# Designing a minibinder for a C-type lectin domain

The target is a C-type lectin domain-containing protein from Percomorphaceae.

Target sequence: MDVVRWRAGDQVFLGIRAIVVGEEKTWEEALEYCREHHDDLASVVSETEMMLIQRELRKHNTTEHVWIGLRFLSQDWLWVDGQEMDYEAWGEGGKPLCPHPKMKCGALQVTGGSLSVWEAHDCEERRNFICY

Starting binder: QSLLDAYEDAIAALFRKFQPNPSPAEIKAFARKFLPIFRKTADYPLDDPAERAKFKQLYFDLGKSFGFSDEDAAKFADLLLEGQIEFQAELRAQ

Predicted starting complex, target first:
Amino acid sequence: MDVVRWRAGDQVFLGIRAIVVGEEKTWEEALEYCREHHDDLASVVSETEMMLIQRELRKHNTTEHVWIGLRFLSQDWLWVDGQEMDYEAWGEGGKPLCPHPKMKCGALQVTGGSLSVWEAHDCEERRNFICY
Amino acid sequence: QSLLDAYEDAIAALFRKFQPNPSPAEIKAFARKFLPIFRKTADYPLDDPAERAKFKQLYFDLGKSFGFSDEDAAKFADLLLEGQIEFQAELRAQ
Repeated sequence: MDVVRWRAGDQVFLGIRAIVVGEEKTWEEALEYCREHHDDLASVVSETEMMLIQRELRKHNTTEHVWIGLRFLSQDWLWVDGQEMDYEAWGEGGKPLCPHPKMKCGALQVTGGSLSVWEAHDCEERRNFICY
Repeated sequence: QSLLDAYEDAIAALFRKFQPNPSPAEIKAFARKFLPIFRKTADYPLDDPAERAKFKQLYFDLGKSFGFSDEDAAKFADLLLEGQIEFQAELRAQ
């Protein structure tokens, strides 16, 4: 297990705990699942968190993209758990400013090596997903 | 077990170093403010003295908002800075 420990005095943190769910669901179903069984669909708010999530994803067989808590609402992209969007990791083409009406849900590209990117995808597609 | 619940024991132990005998409500309030800052600062480029100062200011202000003295808020910020430097080093070593 590639667990990175963080210390503050005598306390040891085991990094961000991400839960990869092996069931394939639409974005809305994934959100409901995370809120019922865990906390929320995961937000990714730093490159460090992206690296830790990728390490966890490598332990699983998933769809090529996995749902995260990224959603286009009120004319902008936001994290549904309320985190600020200071870090952005949009893939080729950049942040979709006027996404197609069906492409309003964000997914993480599952890679073998390079840092993953965010992509807009059709919210009705069924994918594996990450809860916090 | 939510993400906040998973961190709450560690955050509570940290808080008790500066505020003995806190109520469960105080611990929860501190954890709710601490965790977003902890996540926000994960990538700070701490080689840069200006970035270290920004990092420390965030934690100093957090401590002050929960009643830490100036001295304790500074100690708290230094503790978090040292921990983050070690974390980034451990992450790069893997």

All structures here are computed rather than measured, and each shift in binding reflects a model's assessment of the predicted interface.

## Binder helices 1 and 2 and the Asp43 loop

Under the first change, p.Asp43Thr, the binder's predicted affinity drops sharply. Asp43, in the loop after helix 2, lies against target Ser46 and Glu47, hydrogen bonding to the backbone of target Glu47 and Thr48. The variant has no reliable docked structure, perhaps because threonine cannot replace a carboxylate's hold on backbone NH groups. The starting design remains the parent, the best so far.

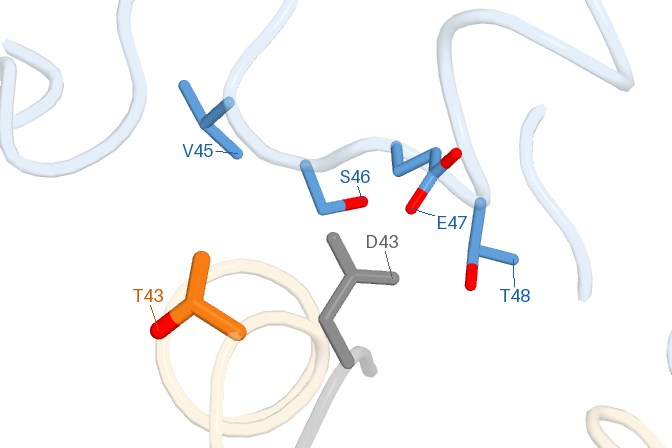
Binder p.Asp43Thr beside target Ser46, Glu47 and Thr48, with the old side chain gray, the new one orange and target residues blue. In every panel, a dashed line is a polar contact in that particular model; the text goes by what most predictions agree on, which may be fewer bonds.

Following p.Ile11Met and p.Phe38Trp, predicted affinity increases greatly, giving a new parent. The binder shifts, and Met11 lacks Ile11's steady contact with target Phe13. On helix 2, Phe38 meets target Trp6, whereas Trp38 reaches target Ile16, Thr48 and Leu52. The larger ring plausibly covers more nonpolar surface, though the step cannot apportion credit.

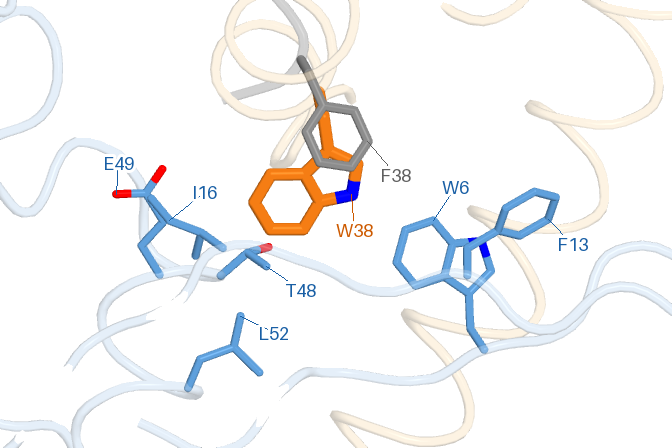
Binder p.Phe38Trp with target Trp6, Ile16, Thr48 and Leu52.

Carrying p.Ala13Ile and p.Pro36Asn, the binder is probably stronger than the parent, and both changes are kept. Neither position holds a steady target contact before or after, so any effect is likely indirect. The binder settles differently, with Leu3 reaching target Asp39 and Tyr132, and Ala10 meeting target Phe13.

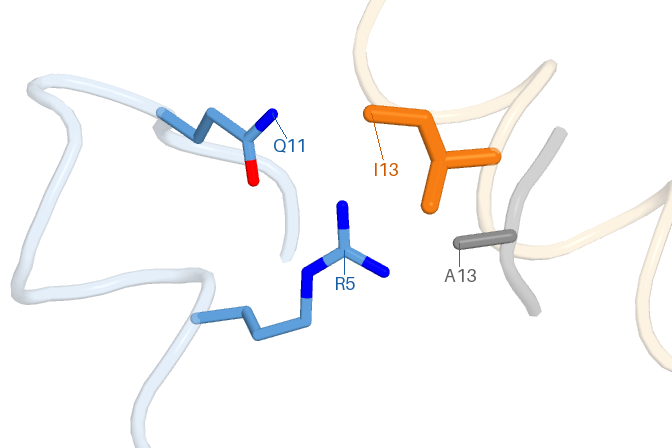
Binder p.Ala13Ile near target Arg5 and Gln11.

## Binder helix 4

With p.Leu91Ile in place, the binder is predicted to underperform the parent. Leu91 rests against target Thr48 and Met51, while isoleucine exchanges Thr48 for target Leu52. Binder Gln88 also loses its hydrogen bond to target Thr48. Leucine's shape seems to fit this helical surface better, and it stays.

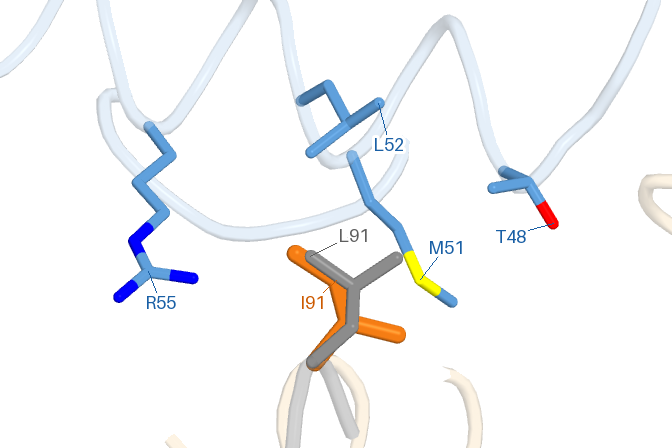
Binder p.Leu91Ile with target Thr48, Met51 and Leu52.

One would expect the variant with p.Phe87Leu and p.Glu90Pro to bind more weakly than the parent. Phe87 spans target Leu14, Thr48 and Leu52, but Leu87 finds only target Val4. Position 90 has no lasting contact either way, although proline could distort the helix. Either change might be responsible, and neither is kept.

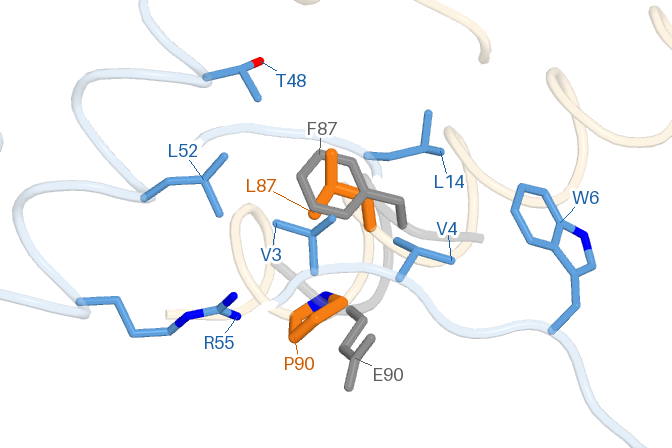
Binder p.Phe87Leu and p.Glu90Pro with target Val4, Leu14, Thr48 and Leu52.

## Around target Tyr132

Here's my read on p.Leu3Tyr: probably a loss in affinity, so the parent stands. Leu3, on helix 1, nestles against target Ile16, Arg17 and Tyr132, and its backbone hydrogen bonds to target Asp39. Tyrosine retains only the Arg17 contact, suggesting that its ring fits the site poorly.

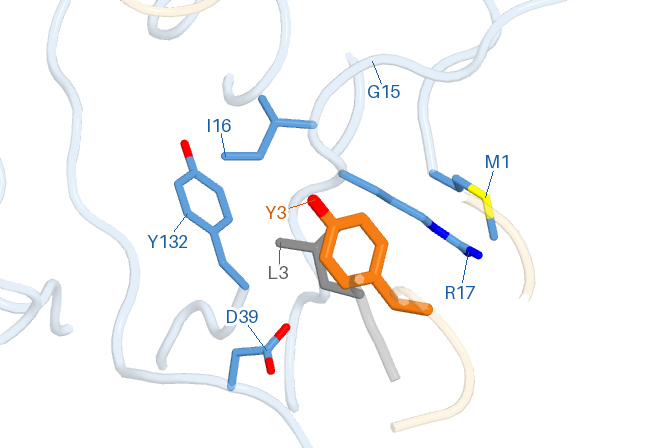
Binder p.Leu3Tyr with target Ile16, Arg17, Asp39 and Tyr132.

Under p.Arg39Met, modelled affinity falls steeply. Arg39, on helix 2, forms a salt bridge with target Glu49, hydrogen bonds to target Ser43, and lies along target Ile16, Val45, Gln83 and Tyr132. Methionine has neither the charge nor the hydrogen bond donors, which may explain why no convincing complex emerges. Arginine stays.

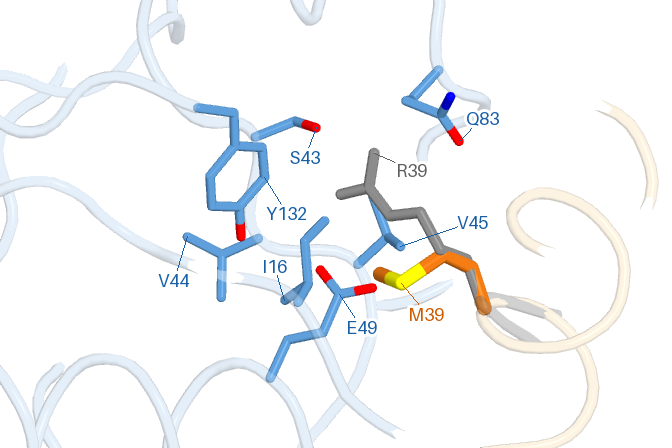
Binder p.Arg39Met, laid onto the parent's pose, with target Ser43, Val45, Glu49 and Tyr132.

After p.Leu3Glu and p.Glu86Arg, predicted affinity is far below the parent's, and both are discarded. The binder shifts, and Glu3 holds none of leucine's contacts. On helix 4, Glu86's salt bridge with target Arg7 gives way to Arg86 merely grazing target Gly9. Burying less nonpolar surface and reversing a complementary charge could both hurt.

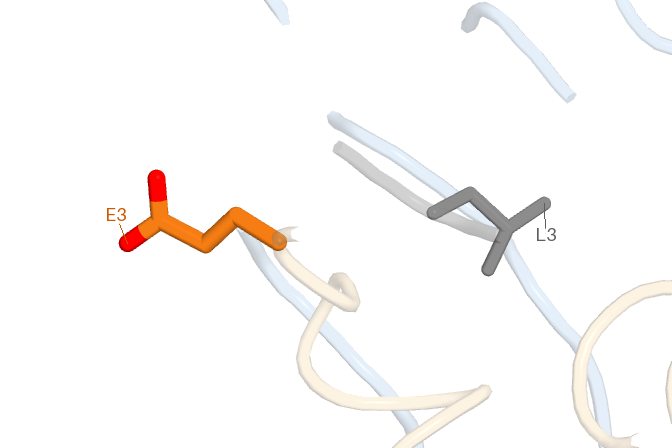
Binder p.Leu3Glu, with the old binder laid onto the new pose and no target residue close enough to draw.

## Target Thr48 and the loop around target Leu14

Carrying p.Asp43Tyr and p.Leu91Gln, the binder is probably much weaker than the parent, which stays. The model cannot place it with confidence. Tyrosine removes the carboxylate facing the backbone of target Glu47 and Thr48, and glutamine puts a polar group where leucine meets target Thr48 and Met51. Either could be costly.

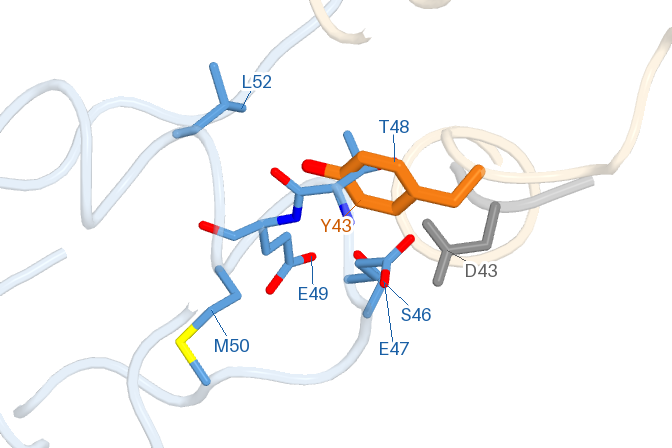
Binder p.Asp43Tyr, laid onto the parent's pose, with target Ser46, Glu47 and Thr48.

With p.Phe34Tyr and p.Asp43Arg, the binder is predicted to trail the parent badly, and neither is retained. Again there is no dependable docking. Phe34, the helix 2 partner of target Leu14, gains a hydroxyl, while position 43 swaps hydrogen bond acceptors for a long, positive donor. Losing aspartate could be enough, given the first step, so Tyr34's effect is unknown.

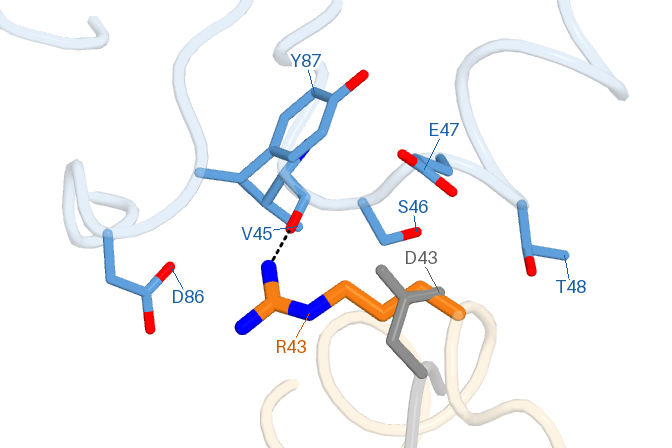
Binder p.Asp43Arg with target Ser46, Glu47 and Thr48.

One would expect p.Leu3Ile with p.Phe34Gln to bind far more weakly, leaving the parent in place. The binder adopts a different pose, in which Ile3 has no stable contact. Gln34 hydrogen bonds to the backbone of target Gly15 and Ile16 instead of covering target Leu14. These polar contacts apparently cannot repay the nonpolar ones lost at both positions.

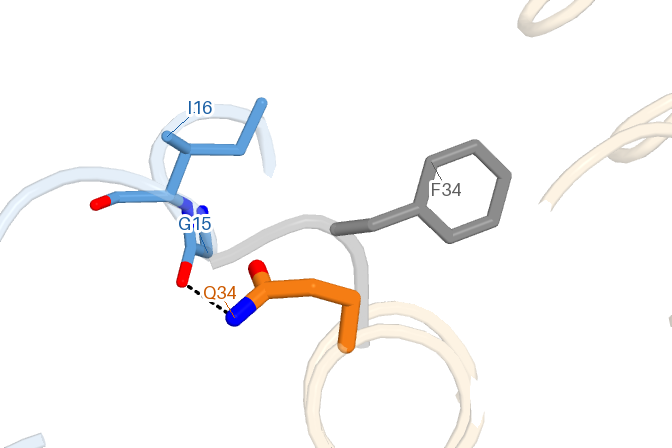
Binder p.Phe34Gln with target Gly15 and Ile16, the old binder laid onto the new pose.

## The edges of the interface

My read on p.Leu79Lys is probably no real difference in affinity, and the parent is retained. Leu79, on helix 4, has no consistent target partner. Lysine reaches target Trp6, but this peripheral contact seems to add little.

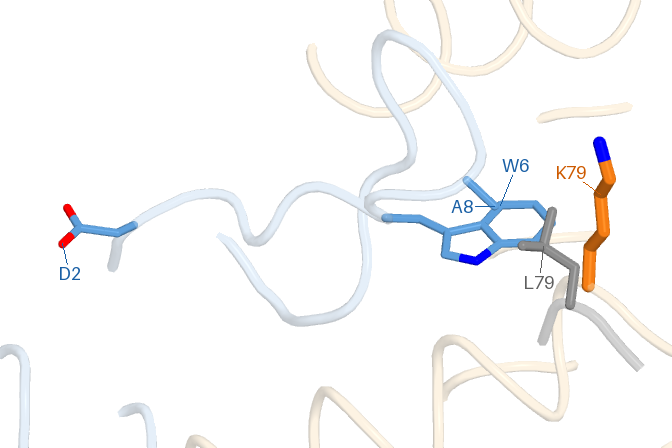
Binder p.Leu79Lys near target Asp2, Trp6 and Ala8.

Under p.Lys17Arg and p.Leu91Thr, computed affinity drops a long way, and both are set aside. Helix 1's Lys17 has no regular partner, and arginine only brushes target Gln11. Thr91 keeps target Met51 and adds a backbone hydrogen bond to target Arg55, but loses target Thr48, as do binder Trp38 and Gln88. This echoes Ile91, also branched near the backbone, though Arg17 may contribute.

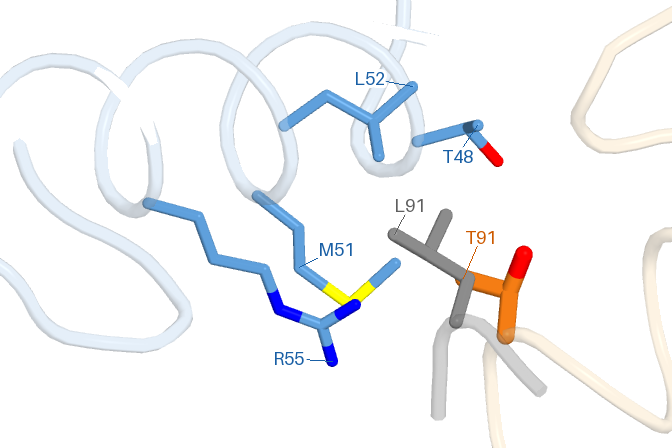
Binder p.Leu91Thr with target Thr48, Met51, Leu52 and Arg55.

Following p.Asp5Glu, predicted affinity increases, and this variant becomes the parent. Neither residue at this helix 1 position steadily touches the target, so contacts do not explain the gain. Glutamate's greater helix preference is one possibility.

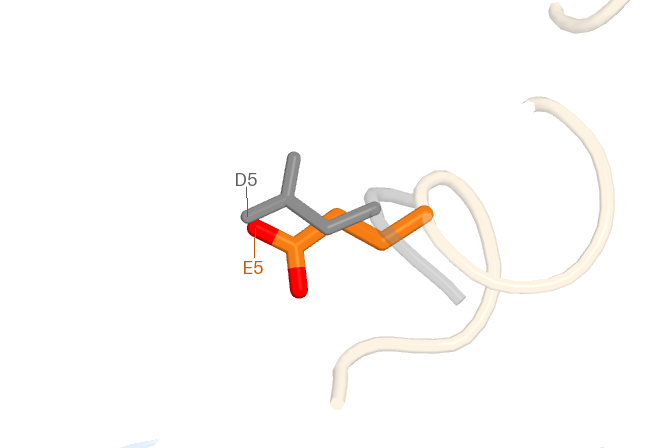
Binder p.Asp5Glu, with no target residue close enough to draw.

## Binder helix 2

Carrying p.Trp38Met and p.Leu79Tyr, the binder is probably far weaker than the parent, and neither change survives. Trp38 now spans target Leu14, Gly15, Ile16, Thr48 and Glu49, whereas Met38 meets only target Phe13. Tyr79 finds target Trp6, but the binder shifts and Leu3 leaves target Ile16 and Tyr132. Losing the broad ring is the likelier cause, though it is not tested alone.

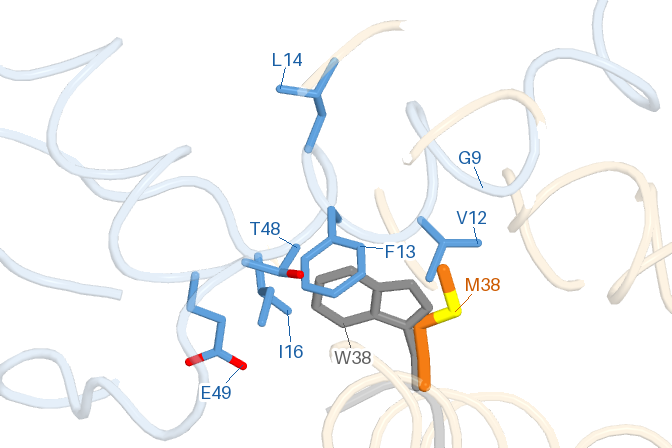
Binder p.Trp38Met with target Phe13, Leu14, Ile16, Thr48 and Glu49.

With p.Arg39Lys and p.Gly83Leu, the binder is predicted to fall well short of the parent, and no trustworthy complex forms. Arg39 here bridges target Glu49 and Asp81 while hydrogen bonding to target Ser43. Lysine keeps the charge but lacks the flat, multi-donor head. Leucine might also crowd helix 4 where Gly83 skims target Leu14, so the causes are entangled. The parent stays.

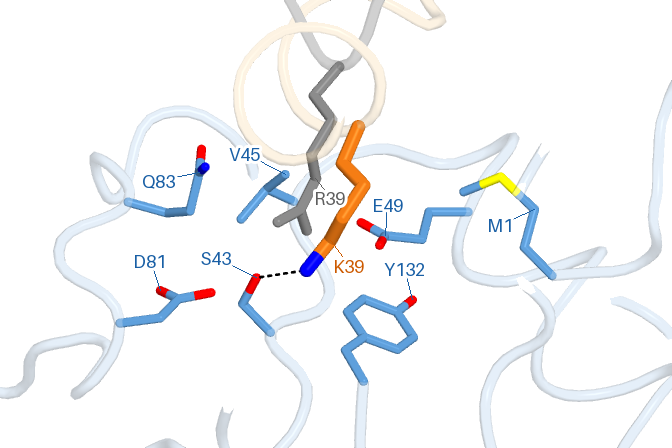
Binder p.Arg39Lys with target Ser43, Glu49, Asp81 and Tyr132.

## The whole interface

The best design carries p.Asp5Glu, p.Ile11Met, p.Ala13Ile, p.Pro36Asn and p.Phe38Trp. It is predicted to bind far better than the starting design, with a confidently modelled interface.

Final binder: QSLLEAYEDAMAILFRKFQPNPSPAEIKAFARKFLNIWRKTADYPLDDPAERAKFKQLYFDLGKSFGFSDEDAAKFADLLLEGQIEFQAELRAQ

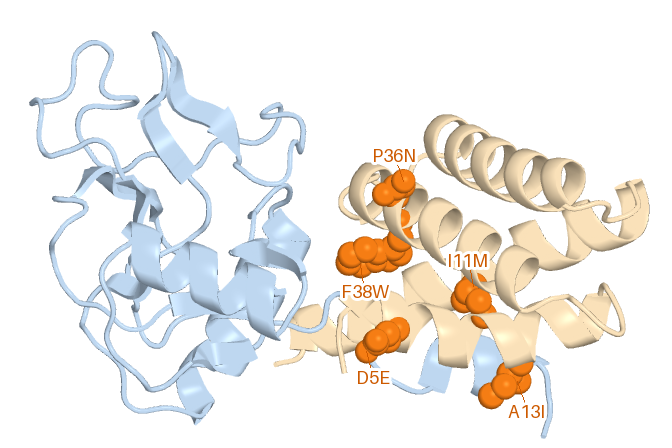
The final complex, with the target pale blue, the binder pale orange and side chains that differ from the start as orange spheres.

The predictions favor two polar anchors on the binder: Arg39 against target Ser43, Glu49 and Asp81, and Asp43 against the backbone of target Glu47 and Thr48. Every variant replacing either loses reliable docking.

Around them, the models prefer closely fitted nonpolar side chains. Binder Leu3 sits by target Ile16 and Tyr132, and binder Leu91 by target Thr48 and Met51. On evidence from paired changes, they also favor broad rings at binder Trp38, Phe34 and Phe87, over the surface from target Leu14 to Thr48, and an acidic binder Glu86 facing target Arg7.

Binder position 79 appears to tolerate lysine, and changes away from the interface can help. The predictions argue against removing the anchors, reshaping the two leucines, or trading aromatic coverage for smaller or polar side chains.